Target, a YCII-related domain-containing protein from Acidobacteriaceae: MPPTRPRAENIPRNLKPYFIALFRAGERWNQTEGAEDLPAQQLTFLRTQFEAGVYRAAGPITDGGPISAMAIIEADSLEAAKSVAAQDPAVVAARLVVEVHTALLPALDAVRAEY

Starting binder: SEEEVREEAEKQKRSALREVETLLKKGFLKSEEAYEEARDLVEREISKIFKKIDFGNAEEAEKSLPRLGAFRLFALRVIALQ

A model of the two together, with the target as the first chain:
Amino acid sequence: MPPTRPRAENIPRNLKPYFIALFRAGERWNQTEGAEDLPAQQLTFLRTQFEAGVYRAAGPITDGGPISAMAIIEADSLEAAKSVAAQDPAVVAARLVVEVHTALLPALDAVRAEY
Amino acid sequence: SEEEVREEAEKQKRSALREVETLLKKGFLKSEEAYEEARDLVEREISKIFKKIDFGNAEEAEKSLPRLGAFRLFALRVIALQ
Repeated sequence: MPPTRPRAENIPRNLKPYFIALFRAGERWNQTEGAEDLPAQQLTFLRTQFEAGVYRAAGPITDGGPISAMAIIEADSLEAAKSVAAQDPAVVAARLVVEVHTALLPALDAVRAEY
Repeated sequence: SEEEVREEAEKQKRSALREVETLLKKGFLKSEEAYEEARDLVEREISKIFKKIDFGNAEEAEKSLPRLGAFRLFALRVIALQ
């Protein structure tokens, strides 16, 4: 048996690179001046990223800790994922700060097909 | 300072509810059902965070205020994307 071929047990099938964006409150988390359009602007941004397949999932984190939300990003590089996440209007407005990490996950289309 | 922290927390809750109404008025929430779901989610999840705040310890309570603000920015968007 050739030792150079990975076994399914050692390399999970269908792992793909994704990037995990973690969001927490930014310096201007409570600013309200000039921000009446921020909800719609952020929604439009997220909708665009979901429609383009760049954001694969996003949601609030509900445990009351310092990380308030997350997104799963499909991009060509960490730098591209950071660039996209930084374009979020709430991040641009310093209401949120984002950090982006590399991750390996099963292909999300395959996971959704199982439901 | 306890009173100030409570007032800011209530302001964040009111702002979240106003944001839900704004999304409805701008056509991002496509039905009264979607509006009610968004409002209920916001109130429920903000209430959970609110209950964890010990307003008697104003220094610790103040650390929770940014989390309340950041949470509301995402919850509404996820609902609207459904």

The target's site comprises a helical face (P39, L43, L46), neighboring strands (F23, A25, P60) and loops (W29, G64 to P66, R95). The binder meets it mainly with helices 1 and 3. Every structure and binding effect here is computed by a structure prediction model, not measured.

Each round edits the reference, the best design so far. Edited residues are the binder's, and the partners they touch are the target's.

## Round 1

In helix 3, L65 rests on W29, and L81 on L43, R47 and F50. What do L65→F and L81→F do?

Prediction: Binding is unchanged. F65 keeps W29, while F81 finds no lasting partner, suggesting that this end of the helix tolerates lost contact.

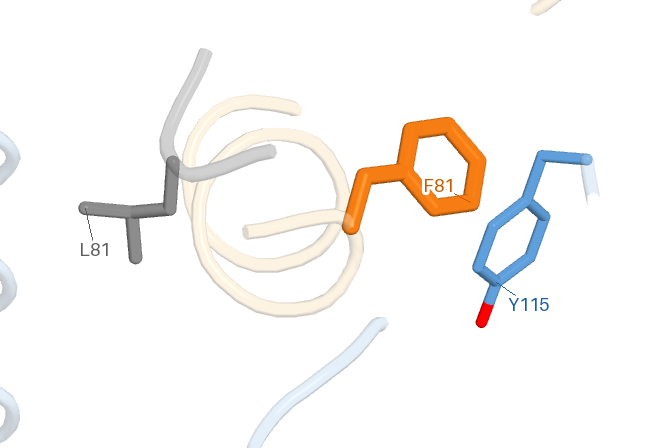
L81→F near target Y115, old binder overlaid on the new pose; in close-ups, old side chains are gray, new ones orange and target residues blue. Each close-up shows one of several predicted models, with close polar atoms joined by dashes; the description keeps to bonds found in a majority of the models.

## Round 2

K11 in helix 1 grazes T32, and L81 lies against L43, R47 and F50. What follows from K11→R and L81→A?

Prediction: Expected binding stays level. The model cannot place this binder reliably, so the cost of shortening L81 is unclear.

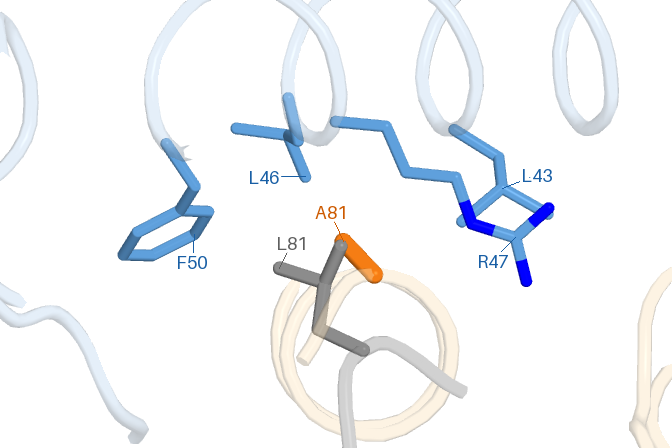
L81→A with target L43, L46, R47 and F50.

## Round 3

K11 skims T32, while F71 in helix 3 covers P60. How does the binder fare with K11→T and F71→Q?

Prediction: It is expected to bind about as well. T11 has no stable contact, and Q71 only brushes P60 to T62 and S68. An aromatic ring at 71 seems dispensable.

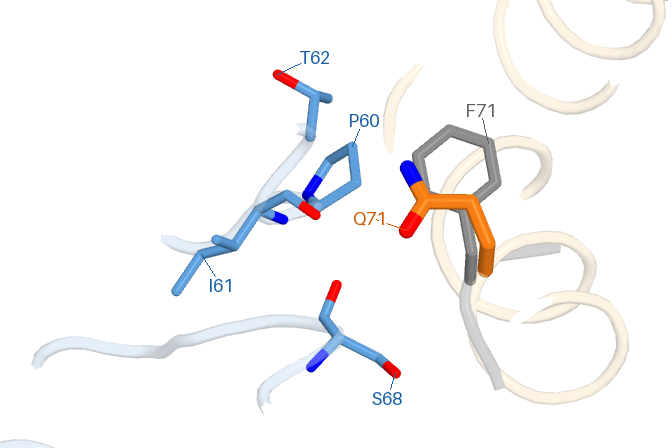
F71→Q with target P60, I61, T62 and S68.

## Round 4

Q12 in helix 1 touches W29. R67 in helix 3 hydrogen-bonds to the G64 backbone and lies along target G65 and P66. What about Q12→M with R67→Y?

Prediction: This is expected to be a weaker binder. Its pose is uncertain, and either edit could be responsible.

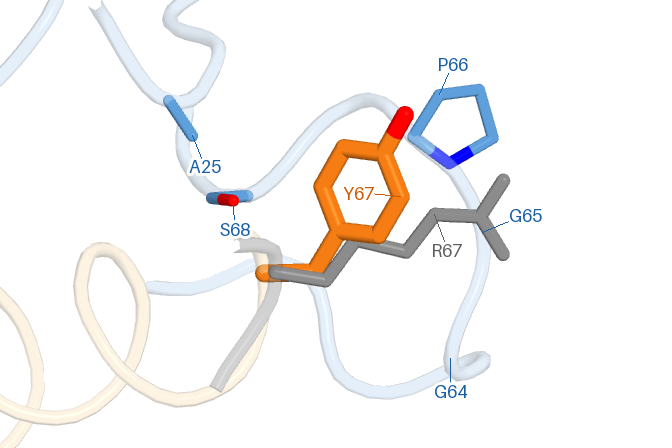
R67→Y with target G64, G65, P66 and S68.

## Round 5

E19 in helix 1 meets P39. R77 in helix 3 spans P39, Q42, L43 and L46, hydrogen-bonding to Q42. Do E19→F and R77→Y change anything?

Prediction: Computed binding hardly moves. F19 retains P39, and Y77 lies against L46, A58 and G59, perhaps trading one set of contacts for a comparable one.

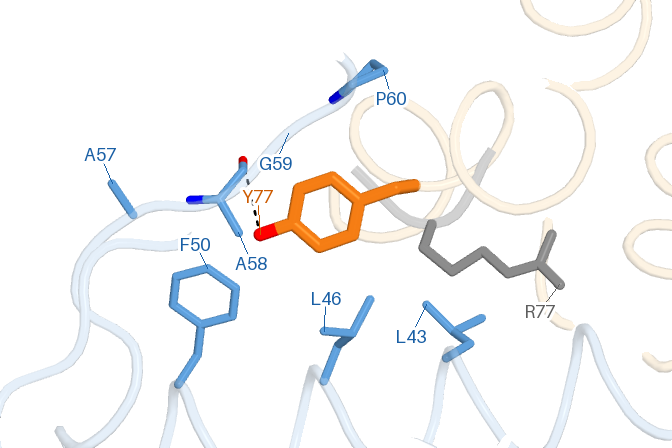
R77→Y with target L43, L46, F50 and A57 to P60.

## Round 6

T22 in helix 1 just reaches E36, and L65 sits on W29. What comes of T22→R and L65→I?

Prediction: Binding is unchanged. R22 forms no lasting contact despite the nearby negative charge. I65 keeps W29, which apparently accepts several hydrophobic shapes here.

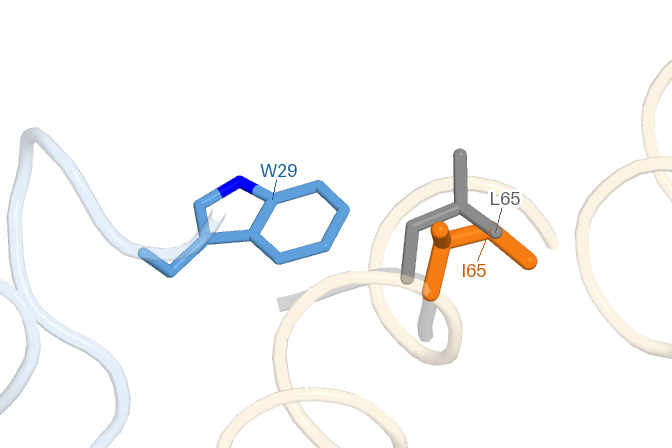
L65→I with target W29.

## Round 7

E8 in helix 1 and L65 both lean on W29. What happens with E8→V and L65→F?

Prediction: No clear gain or loss is expected. F65 stays on W29, while binder V8 and Q12 come away from it, so those helix 1 contacts may contribute little here.

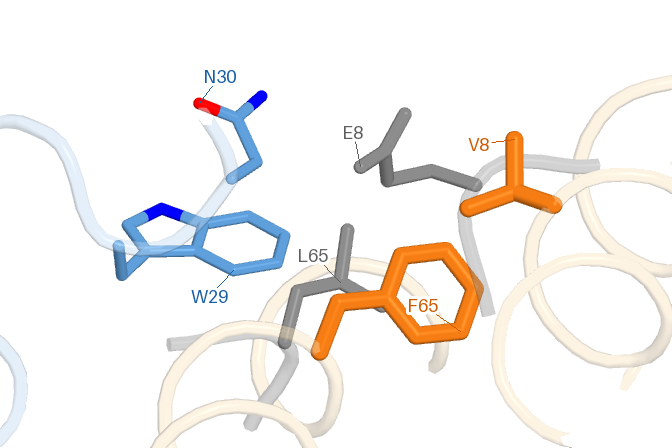
L65→F and E8→V with target W29 and N30.

## Round 8

E45 in helix 2 lightly touches T62, and R67 holds the loop at G64. Do E45→N and R67→S matter?

Prediction: Modelled binding is similar, though the placement is unreliable. Since serine is tolerated, losing the arginine probably does not explain round 4 alone.

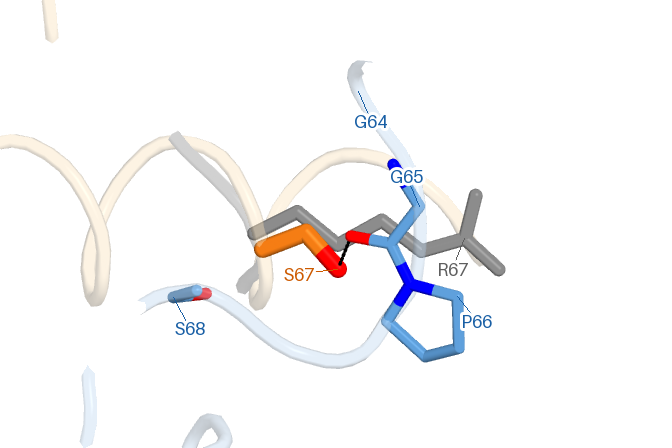
R67→S with target G64, G65, P66 and S68.

## Round 9

F28, in a binder loop, covers A40 and L43, and R77 lies across the same target helix. What do F28→I and R77→K give?

Prediction: Expected affinity holds steady. I28 keeps both partners, and K77 touches L46 and hydrogen-bonds to Q42. Each edit preserves the side chain's character, which may explain the tolerance.

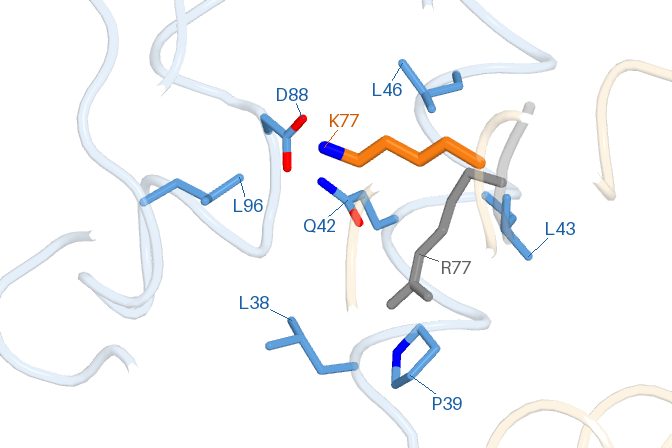
R77→K with target P39, Q42, L43, L46 and D88.

## Round 10

A70 in helix 3 faces A25, and R77 bonds to Q42. How do A70→L and R77→K compare with the reference?

Prediction: Binding is unchanged. The pose shifts, bringing L70 to S68 and K77 to P60. Lysine stayed by Q42 in round 9, so the bulkier leucine may drive the move.

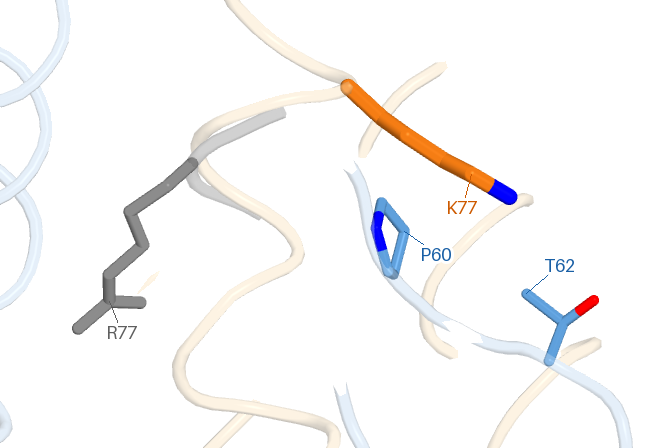
R77→K with target P60 and T62, old binder overlaid on the new pose.

## Round 11

T22 grazes E36, and the binder's P66, early in helix 3, rests on W29. What results from T22→R and P66→F?

Prediction: The design is predicted to bind more weakly. No dependable pose emerges. T22→R was tolerated in round 6, making the proline replacement the likelier cause.

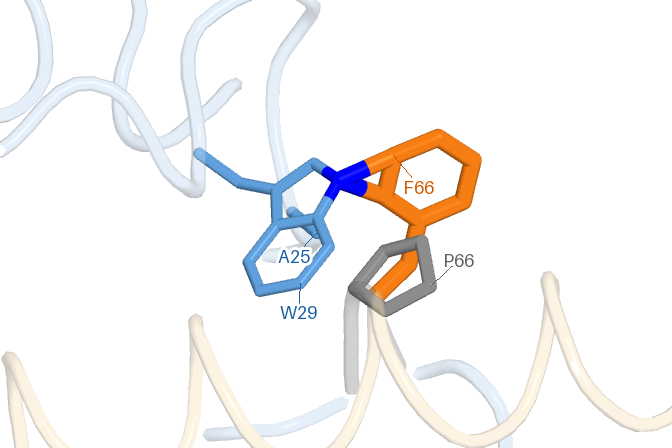
Binder P66→F with target A25 and W29.

## Round 12

Q12 contacts W29, and R77 reaches from P39 to L46. Where do Q12→M and R77→L leave the design?

Prediction: Computed binding is about the same. The arrangement is too uncertain to show what either side chain does.

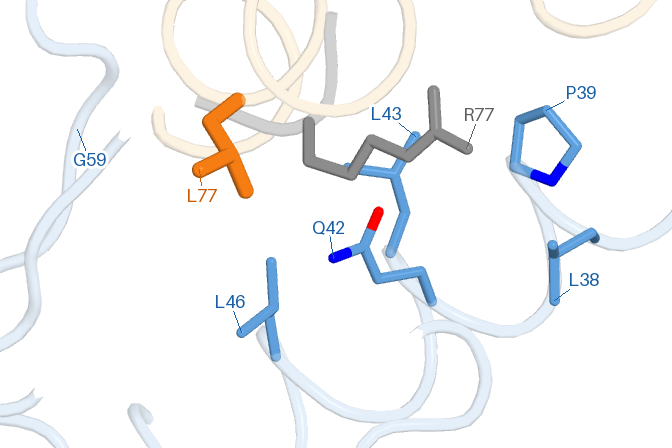
R77→L with target P39, Q42, L43, L46 and G59.

## Round 13

E8 and the binder's P66 both touch W29. What is the effect of E8→N and P66→L?

Prediction: Predicted binding is reduced. The pose is unresolved, but this echoes round 11. Proline's compact, rigid ring may suit both the helix start and the tryptophan's face, although neither round isolates it.

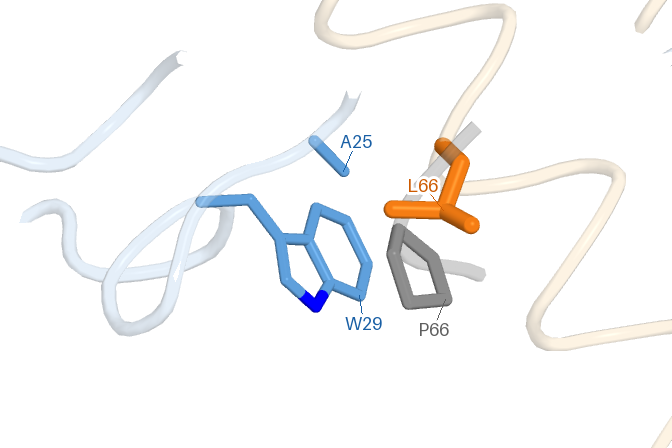
Binder P66→L with target A25 and W29.

## Round 14

In helix 3, F71 covers P60, while V78 only skims A58, G59 and P60. What do F71→A and V78→I bring?

Prediction: The design is predicted to bind more tightly and becomes the reference, carrying both edits forward. I78 now rests on P60, and A71 brushes S68. Removing the ring while lengthening residue 78 may seat the helix better on the strand, but their shares cannot be separated.

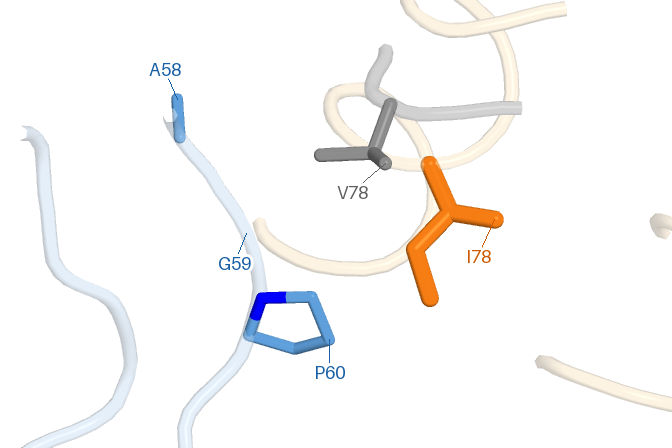
V78→I with target A58, G59 and P60.

## Round 15

In this reference, Q12 touches W29 and N30, and E19 meets P39 and forms a salt bridge with R95. What about Q12→M and E19→F?

Prediction: A much weaker binder is expected. No trustworthy pose explains why. Losing polar groups may matter, but each edit appeared without penalty in an earlier pair (rounds 5 and 12), so any cost seems to depend on context.

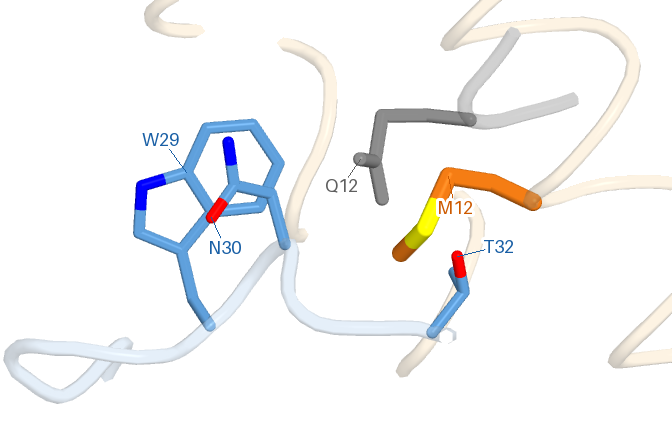
Q12→M with target W29, N30 and T32.

## Round 16

E19 pairs with R95, and F28 lies on A40 and L43. How do E19→R and F28→Y fare?

Prediction: Predicted binding is reduced. With the pose in doubt, the cause is conjecture: R19 could repel R95, or the tyrosine hydroxyl could fit poorly against the helix.

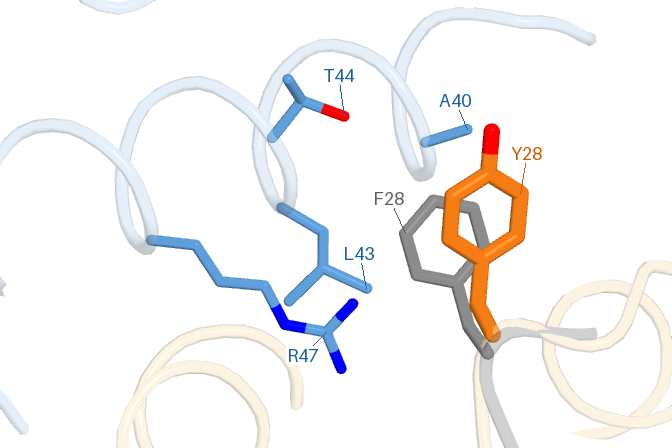
F28→Y with target A40, L43, T44 and R47.

## Round 17

E19 touches P39 and pairs with R95. R77 now contacts Q42 and L46 and forms a salt bridge with D88. What follows from E19→Q and R77→V?

Prediction: Predicted binding is greatly improved, and both edits enter the new reference. Q19 hydrogen-bonds to the A35 backbone and touches E36 and P39, while V77 nestles against P39, Q42 and L43. Binder K11 and S15 gain T32, and binder Q12 bonds to the N30 backbone.

Both salt bridges are gone. A neutral amide may suit the acidic E36 region, and a short hydrophobic side chain may let the helices approach closely, though neither edit is tested alone.

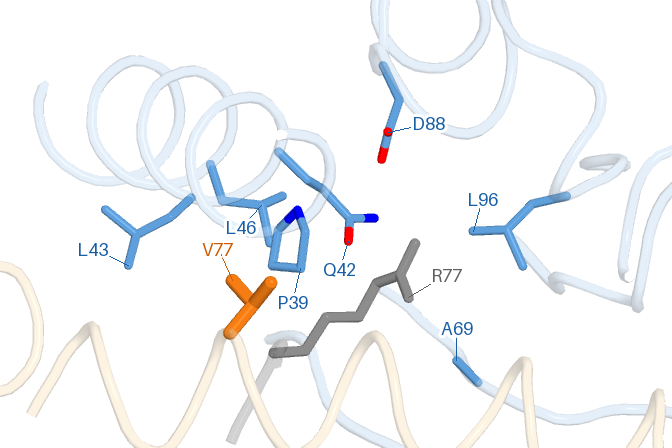
R77→V with target P39, Q42, L43, L46 and D88.

## Round 18

K11 now rests on T32, and V77 against P39, Q42 and L43. What do K11→R and V77→L do?

Prediction: The design is expected to bind far more weakly. R11 has no persistent partner, L77 moves to L46 and G59, and helix 1 loses contacts with N30, T32 and E36. Leucine's extra reach may unseat the binder, consistent with its bringing no gain in round 12, but K11→R could also contribute.

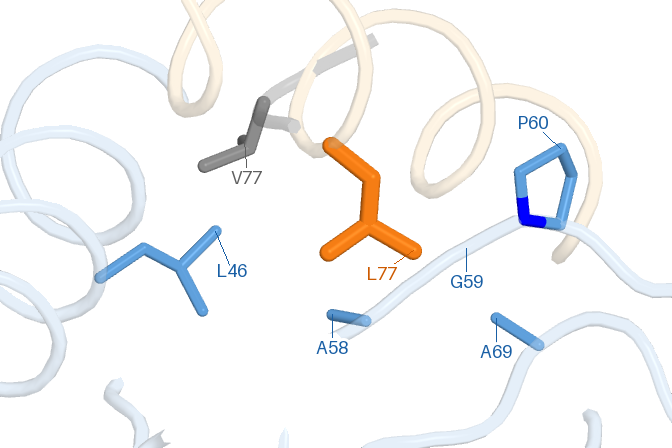
V77→L with target L46, A58, G59 and P60, old binder overlaid on the new pose.

## What the target wants

The best design is that of round 17, carrying E19→Q, F71→A, R77→V and V78→I. Its interface is confidently modelled, and it is expected to be a much stronger binder than the start.

Final binder: SEEEVREEAEKQKRSALRQVETLLKKGFLKSEEAYEEARDLVEREISKIFKKIDFGNAEEAEKSLPRLGAARLFALVIIALQ

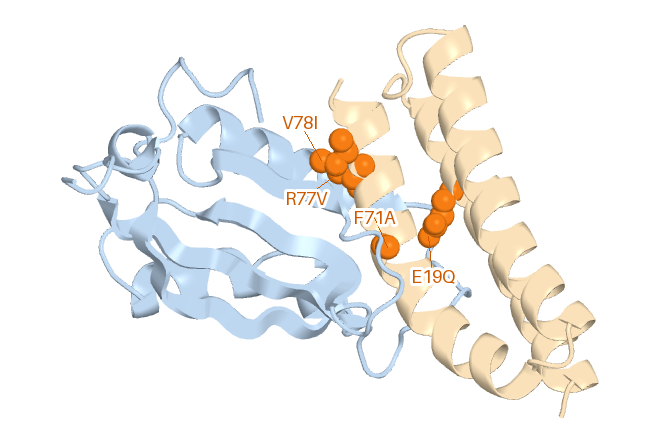
The final complex, target pale blue and binder pale orange, with side chains that differ from the start as orange spheres.

The predictions favor a closely fitted hydrophobic face on helix 3. Binder L73 and F74, never edited, lie at its center against target L96, with F74 also reaching F23 and P60. Around them, the favored pattern is small alanine at 71, isoleucine at 78 and compact valine at 77 against target P39, Q42 and L43. Binder F28 and L81 also cover L43, and proline at 66 sits beside a flexible choice of hydrophobic residue at 65 on target W29.

Along helix 1, the predictions favor polar side chains: glutamines at 12 and 19 for the target backbone at N30 and A35, with binder R18 and K26 pairing with target E36 and D37.

Since all edits came in pairs, the cautions are tentative. The predictions argue against replacing the binder's P66 with large hydrophobic residues and, once helix 3 is refitted, against arginine or phenylalanine at 19, methionine at 12, or leucine at 77 together with arginine at 11. Tyrosine at 28 or 67 is also suspect.